Fitting a minibinder to an aminomethyltransferase beta-barrel domain

The binder covers a patch of beta strands and bordering loops on its target, an aminomethyltransferase beta-barrel domain-containing protein from Micrococcales. Every structure and binding outcome here is a computed prediction, not a measurement.

Target sequence: MGTDTKTNTVTIGTAELLGVNVIVGDHARWCGPAPEGEVDVLAQVRAHGEQYRAKAWAQGEDLHVHLSESIRGVAPGQSVVLYDDTRVIGSATISSTDRIKRKRPCPQGRRPFRTSR

Starting binder, 65 residues: SDELFEEVKRLVLEALKKGEDTATLEFKDGTPANFDIKGVTTINDIHFVVMEMALVYDKYMAENQ

Predicted structure:
Amino acid sequence: MGTDTKTNTVTIGTAELLGVNVIVGDHARWCGPAPEGEVDVLAQVRAHGEQYRAKAWAQGEDLHVHLSESIRGVAPGQSVVLYDDTRVIGSATISSTDRIKRKRPCPQGRRPFRTSR
Amino acid sequence: SDELFEEVKRLVLEALKKGEDTATLEFKDGTPANFDIKGVTTINDIHFVVMEMALVYDKYMAENQ
């Protein structure tokens, strides 16, 4: 079922199949003051979609969202909406996405966050 | 800010109450923006559509000032 000249199948297969866990949005809009620093949120990318745990922060009119898990069906041009529990706090238009592999599983419950170096 | 969110939320809720499949936001120049609300049933879905509509409004106003 290939489509030769319409769209790059490799691009669709990569993001569509494996998903993304990083979203950058522009035209960020906040329902109250923009958060200062990083906040824990739930992120939603479709009106009928699930909400996913994420960390988010504002950077000027940009919004950075780092999801705790990879999700599929996310593309530039879509909206991302952020929630604090059940209350919507902001949104942005998705401008880019990325998939970052995390290779530090922590079988003992240690926090796998950065180690200096 | 909150004022736009609440006004857009009112528009979406009215369209849902009428059983319509679209909610329409009209700009000052009479240009309509139609949003698909088919199947919107939860408060979170409503909030998502409302924020999306508010983003469109803000972008339009910035581009047509």

The target's strands offer nonpolar surface around V81, V88 and A92, while its loops supply R29 and H48. The binder's second helix lays F48, M51 and L55 across the strands, and its first helix and a loop reach the edges. Each step makes replacements in the template, meaning the best design so far.

Step 1. Q: Assume K18R, N44K and L55M are introduced. Is binding predicted to drop? A: No, it is predicted to rise sharply. Binder K44 keeps the backbone hydrogen bond to target Y83, and its longer side chain reaches target Q51 and hydrogen-bonds to the G49 backbone. M55 meets target R29, S91 and A92, as leucine does, and position 18 has no lasting contact. Binder D45 switches its hydrogen bond from target H48 to Q44, E52 gains one to target S79, and F5 leaves target C31. The credit cannot be divided, and all three replacements enter the template.

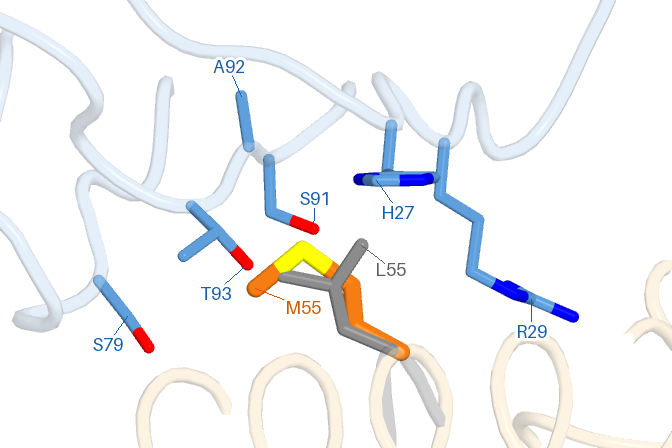
L55M near target H27, R29, S79, S91, A92 and T93, with the old side chain gray, the new one orange and target residues blue. Dashes in these pictures mark polar contacts in a single prediction; the text goes by what most predictions agree on, which may be fewer bonds.

Step 2. Q: What is the impact of D2N, V40L and K44N? A: Predicted binding strength falls greatly. Asparagine at 44 keeps the backbone bond to target Y83 but loses G49 and Q51, although binder D45 regains its bond to target H48. Positions 2 and 40 still only graze target C31 and H48, so losing the lysine is the likeliest cause.

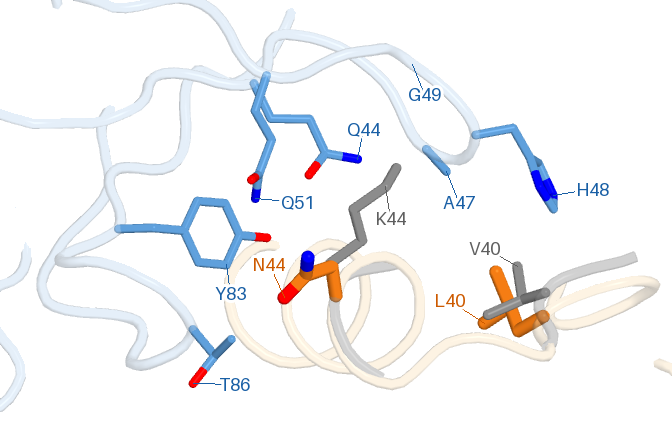
K44N and V40L near target H48, G49, Q51 and Y83.

Step 3. Q: Do D2M, L4E and E52D bring stronger binding than the template's? A: No, predicted binding is much weaker. In the template, E52 hydrogen-bonds to target S79, while D2 and L4 lie at the fringe. Aspartate may be too short for that bond, but the variant cannot be placed reliably enough to tell.

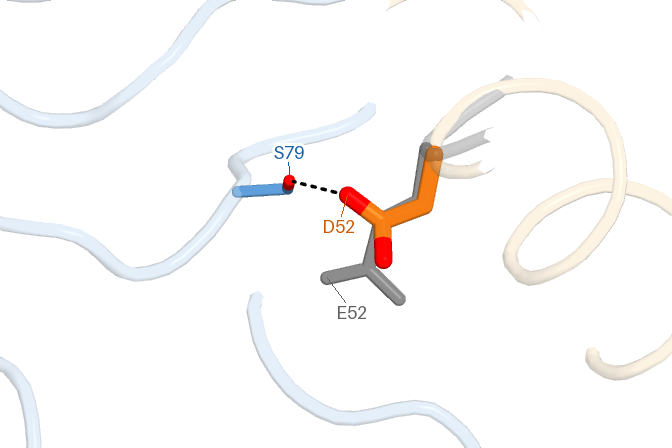
E52D beside target S79.

Step 4. Q: True or false: K44Q, H47W and F48M strengthen binding. A: False; modelled binding gets far weaker, with no dependable placement. The template's F48 nestles among target Q44, V45, R46, A47, S79 and V81, and its H47 rests against target V88. Methionine may fill the ring's space poorly, though either other replacement could also contribute.

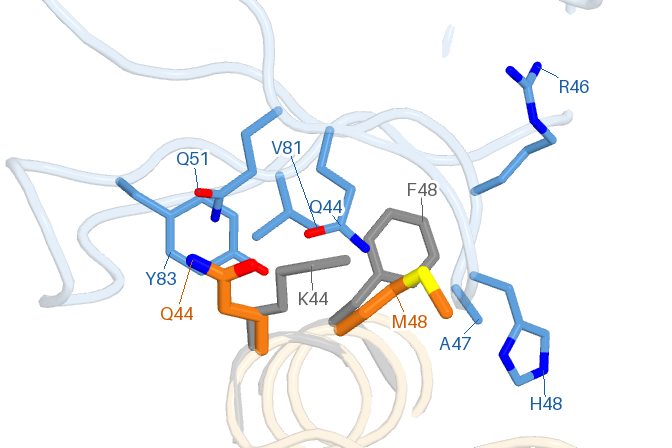
F48M and K44Q, overlaid on the template's pose, near target Q44, R46, Q51, V81 and Y83.

Step 5. Q: Suppose K44N, F48T and E52Q are made. Is binding predicted to drop? A: Yes, steeply, and the binder's position becomes uncertain. Threonine is much smaller and more polar than phenylalanine, so it probably leaves a gap by target V81, compounding the loss of the lysine.

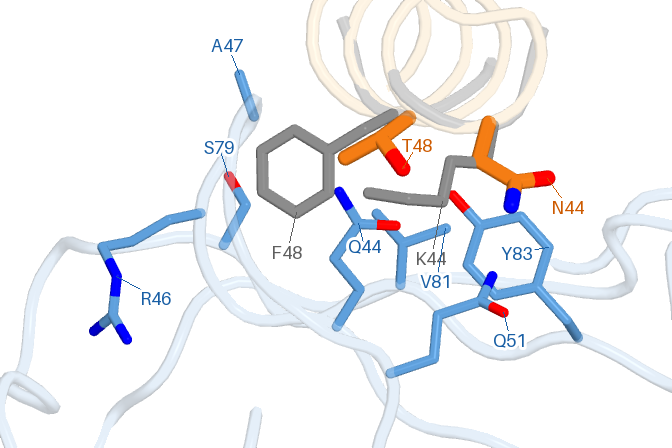
F48T and K44N, overlaid on the template's pose, near target Q44, Q51, S79, V81 and Y83.

Step 6. Q: How does K44A alone affect binding strength? A: It is predicted to decrease greatly. No trustworthy complex emerges, but alanine lacks the length and amino group with which lysine reaches target Q51 and G49. This suggests that the side chain matters, beyond the backbone bond to target Y83.

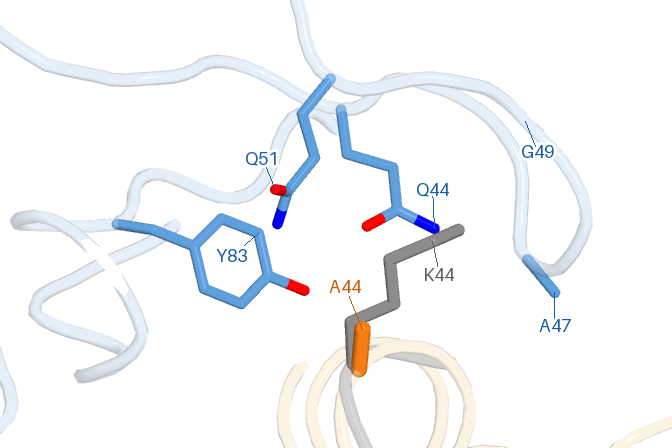
K44A, overlaid on the template's pose, near target G49, Q51 and Y83.

Step 7. Q: Do D2L, F48Q and D58Y improve on the template? A: No, computed binding weakens severely, and the arrangement is unresolved. The binder gives up both its central aromatic ring and the charge that pairs D58 with target R29. Either loss could explain the result.

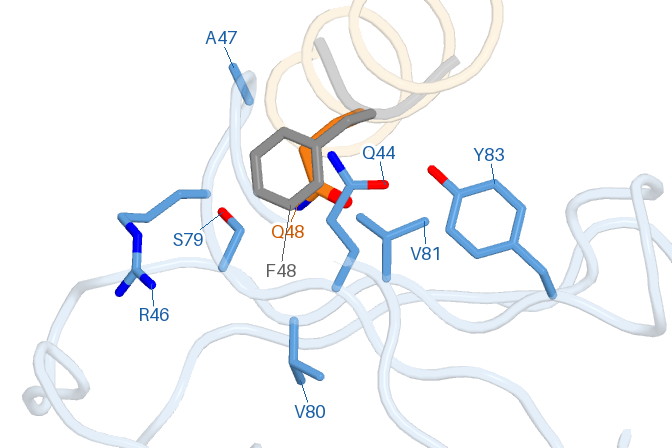
F48Q, overlaid on the template's pose, near target Q44, R46, A47, S79 and V81.

Step 8. Q: True or false: V40N, M51Y and M55L tighten binding. A: False; binding is expected to be far weaker. The template's M51 lies against target C31, V81, V88, G90 and S91, where a rigid tyrosine ring may not fit. With three replacements and no reliable structure, that remains an inference.

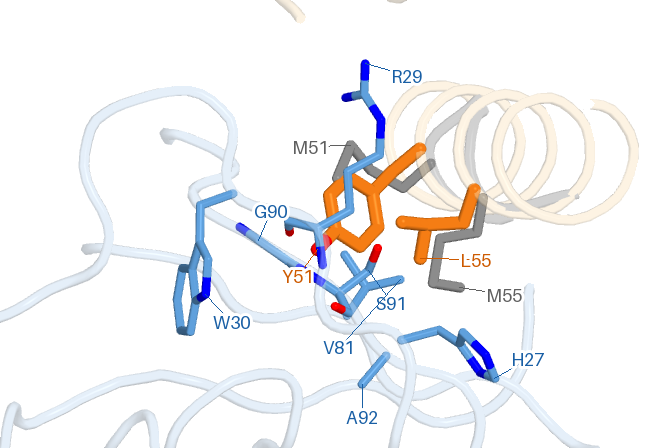
M51Y and M55L, overlaid on the template's pose, near target R29, V81, G90, S91 and A92.

Step 9. Q: Assume D2M, V40Q and F48Y are introduced. Is binding predicted to fall? A: Yes, heavily, and the binder finds no convincing seat. Tyrosine adds only a hydroxyl to F48, which may lack room or a partner among the surrounding target residues. The two peripheral replacements cannot be ruled out.

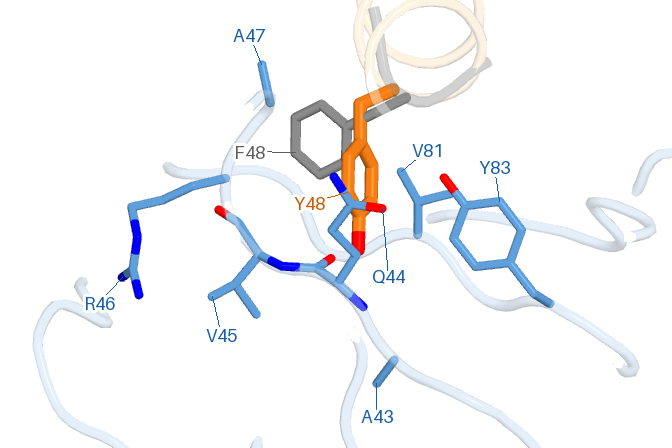
F48Y, overlaid on the template's pose, near target Q44, V45, R46, A47 and V81.

Step 10. Q: What does A54L do to binding strength? A: Predicted binding strength increases. Both residues touch target R29, but leucine probably covers more of the arginine's hydrocarbon stem. Binder F5 regains target C31 and K44 settles against target Y83, while M55 leaves target R29. A54L joins the template.

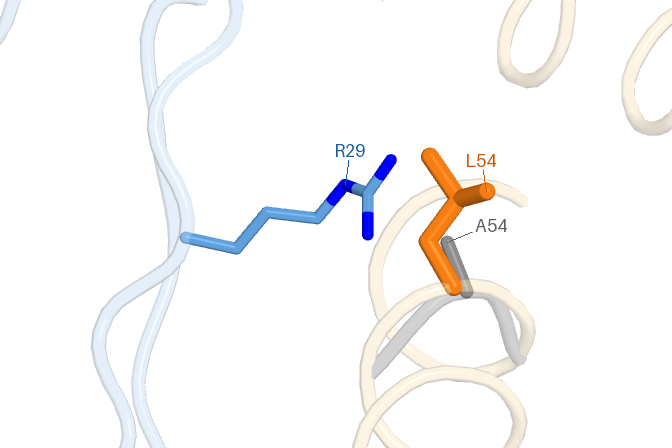
A54L beside target R29.

Step 11. Q: Does D58L bring about stronger binding? A: No, modelled binding weakens greatly, leaving the complex ill defined. Binder D58 both leans on target R29 and forms a salt bridge with it. Leucine cannot pair with that positive charge, which probably explains why it suits position 54 but not 58.

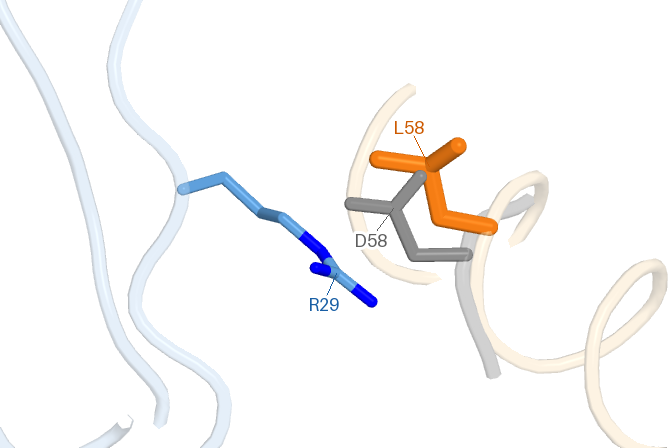
D58L beside target R29.

Step 12. Q: True or false: L4I, K44R and M55I strengthen binding. A: False; predicted binding gets weaker. R44 keeps target Q51 and Y83 but loses the bond to G49, hinting that charge alone is not enough. I4 and I55 keep their predecessors' contacts. Binder K59 gains target H27 and a hydrogen bond to T93, but F5 loses target C31, and target S79 loses its contact with binder F48 and its bond to E52.

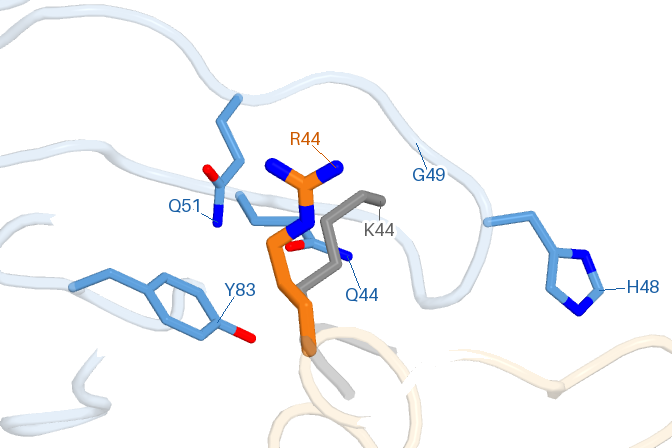
K44R near target Q44, H48, G49, Q51 and Y83.

Step 13. Q: Suppose D2N is made alone. Is binding predicted to drop? A: No, it is predicted to stay about level. Binder D2 only brushes target C31, so losing that touch apparently costs little. The template is unchanged.

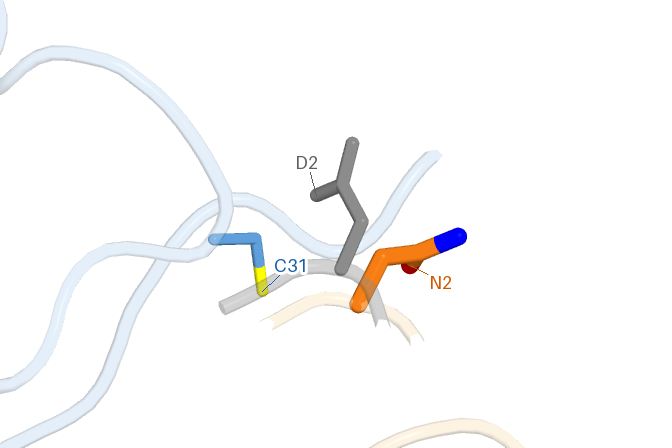
D2N near target C31.

Step 14. Q: What is the impact of M51R? A: Computed binding strength decreases sharply, and no credible placement remains. Arginine would bring a positive charge onto the nonpolar surface at target V81 and V88, close to the like charge of R29, probably a poor match on both counts.

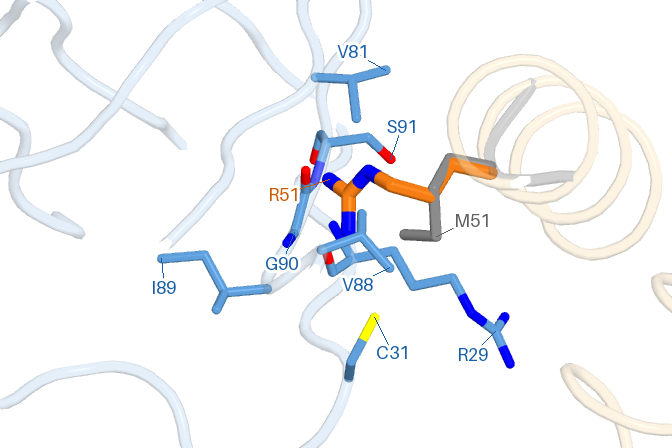
M51R, overlaid on the template's pose, near target R29, C31, V81 and V88.

Step 15. Q: Do D2N, V40L and K59R give stronger binding than the template's? A: Yes, stronger binding is predicted. In the binder's loop, L40 rests against target H48, which valine only skims. R59 lightly touches target H27 and T93, and N2 has no lasting contact. Since D2N alone is neutral, the gain probably comes from one or both of the others. All three are kept, and the result further implicates K44N in step 2.

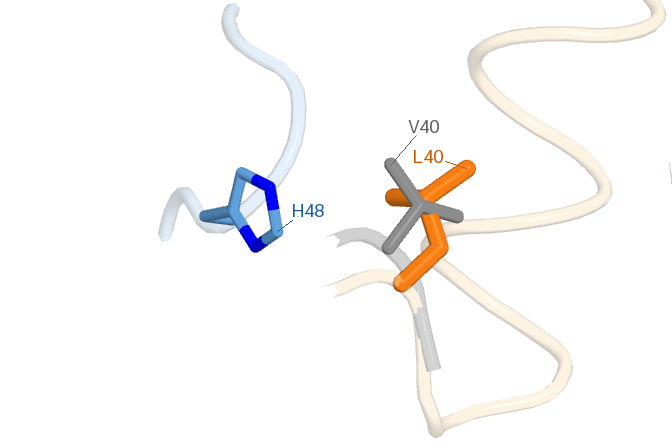
V40L beside target H48.

Step 16. Q: True or false: H47D strengthens binding. A: False; predicted binding is essentially unchanged. Aspartate lies against target V88 as histidine does, suggesting that this contact does not need a ring. The template keeps H47.

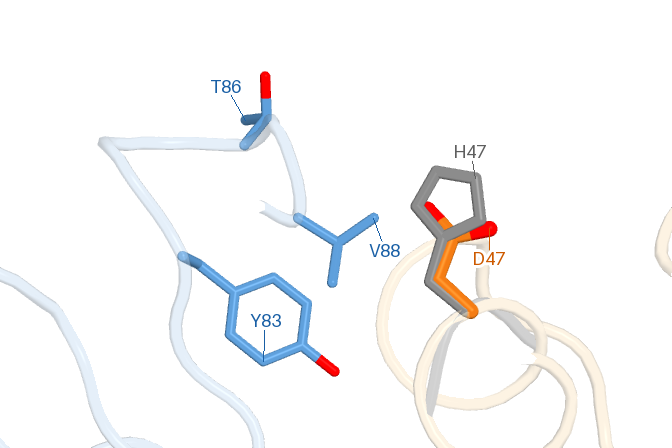
H47D near target Y83, T86 and V88.

The best design is the template from step 15, carrying D2N, K18R, V40L, N44K, A54L, L55M and K59R. It is predicted to bind far better than the start, with a confidently modelled interface.

Final sequence: SNELFEEVKRLVLEALKRGEDTATLEFKDGTPANFDIKGLTTIKDIHFVVMEMLMVYDRYMAENQ

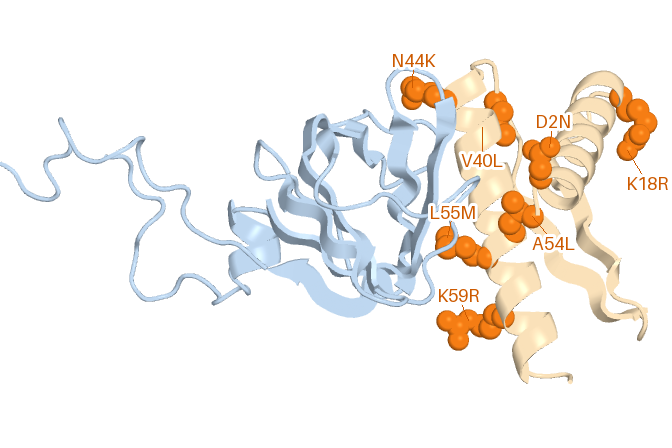
The final complex, with the target pale blue, the binder pale orange and side chains that differ from the start as orange spheres.

Against this target, the predictions favor a nonpolar core on the binder's second helix: phenylalanine at 48 between target residues 44 to 47 and V81, flexible methionine at 51 over target V88 and G90, and methionine at 55 by target S91 and A92. Of these, only position 51 is tested alone.

Around the core, they favor lysine at 44 reaching the target's G49 backbone, with binder D45 and E52 hydrogen-bonding to target Q44 and S79. Target R29 is best met by leucine at 54 together with aspartate at 58, and leucine at 40 may help cover target H48. Binder positions 2 and 47 allow some freedom. The predictions argue against shortening K44, placing arginine at 51 or removing the charge at 58 and, less certainly, against any replacement of F48.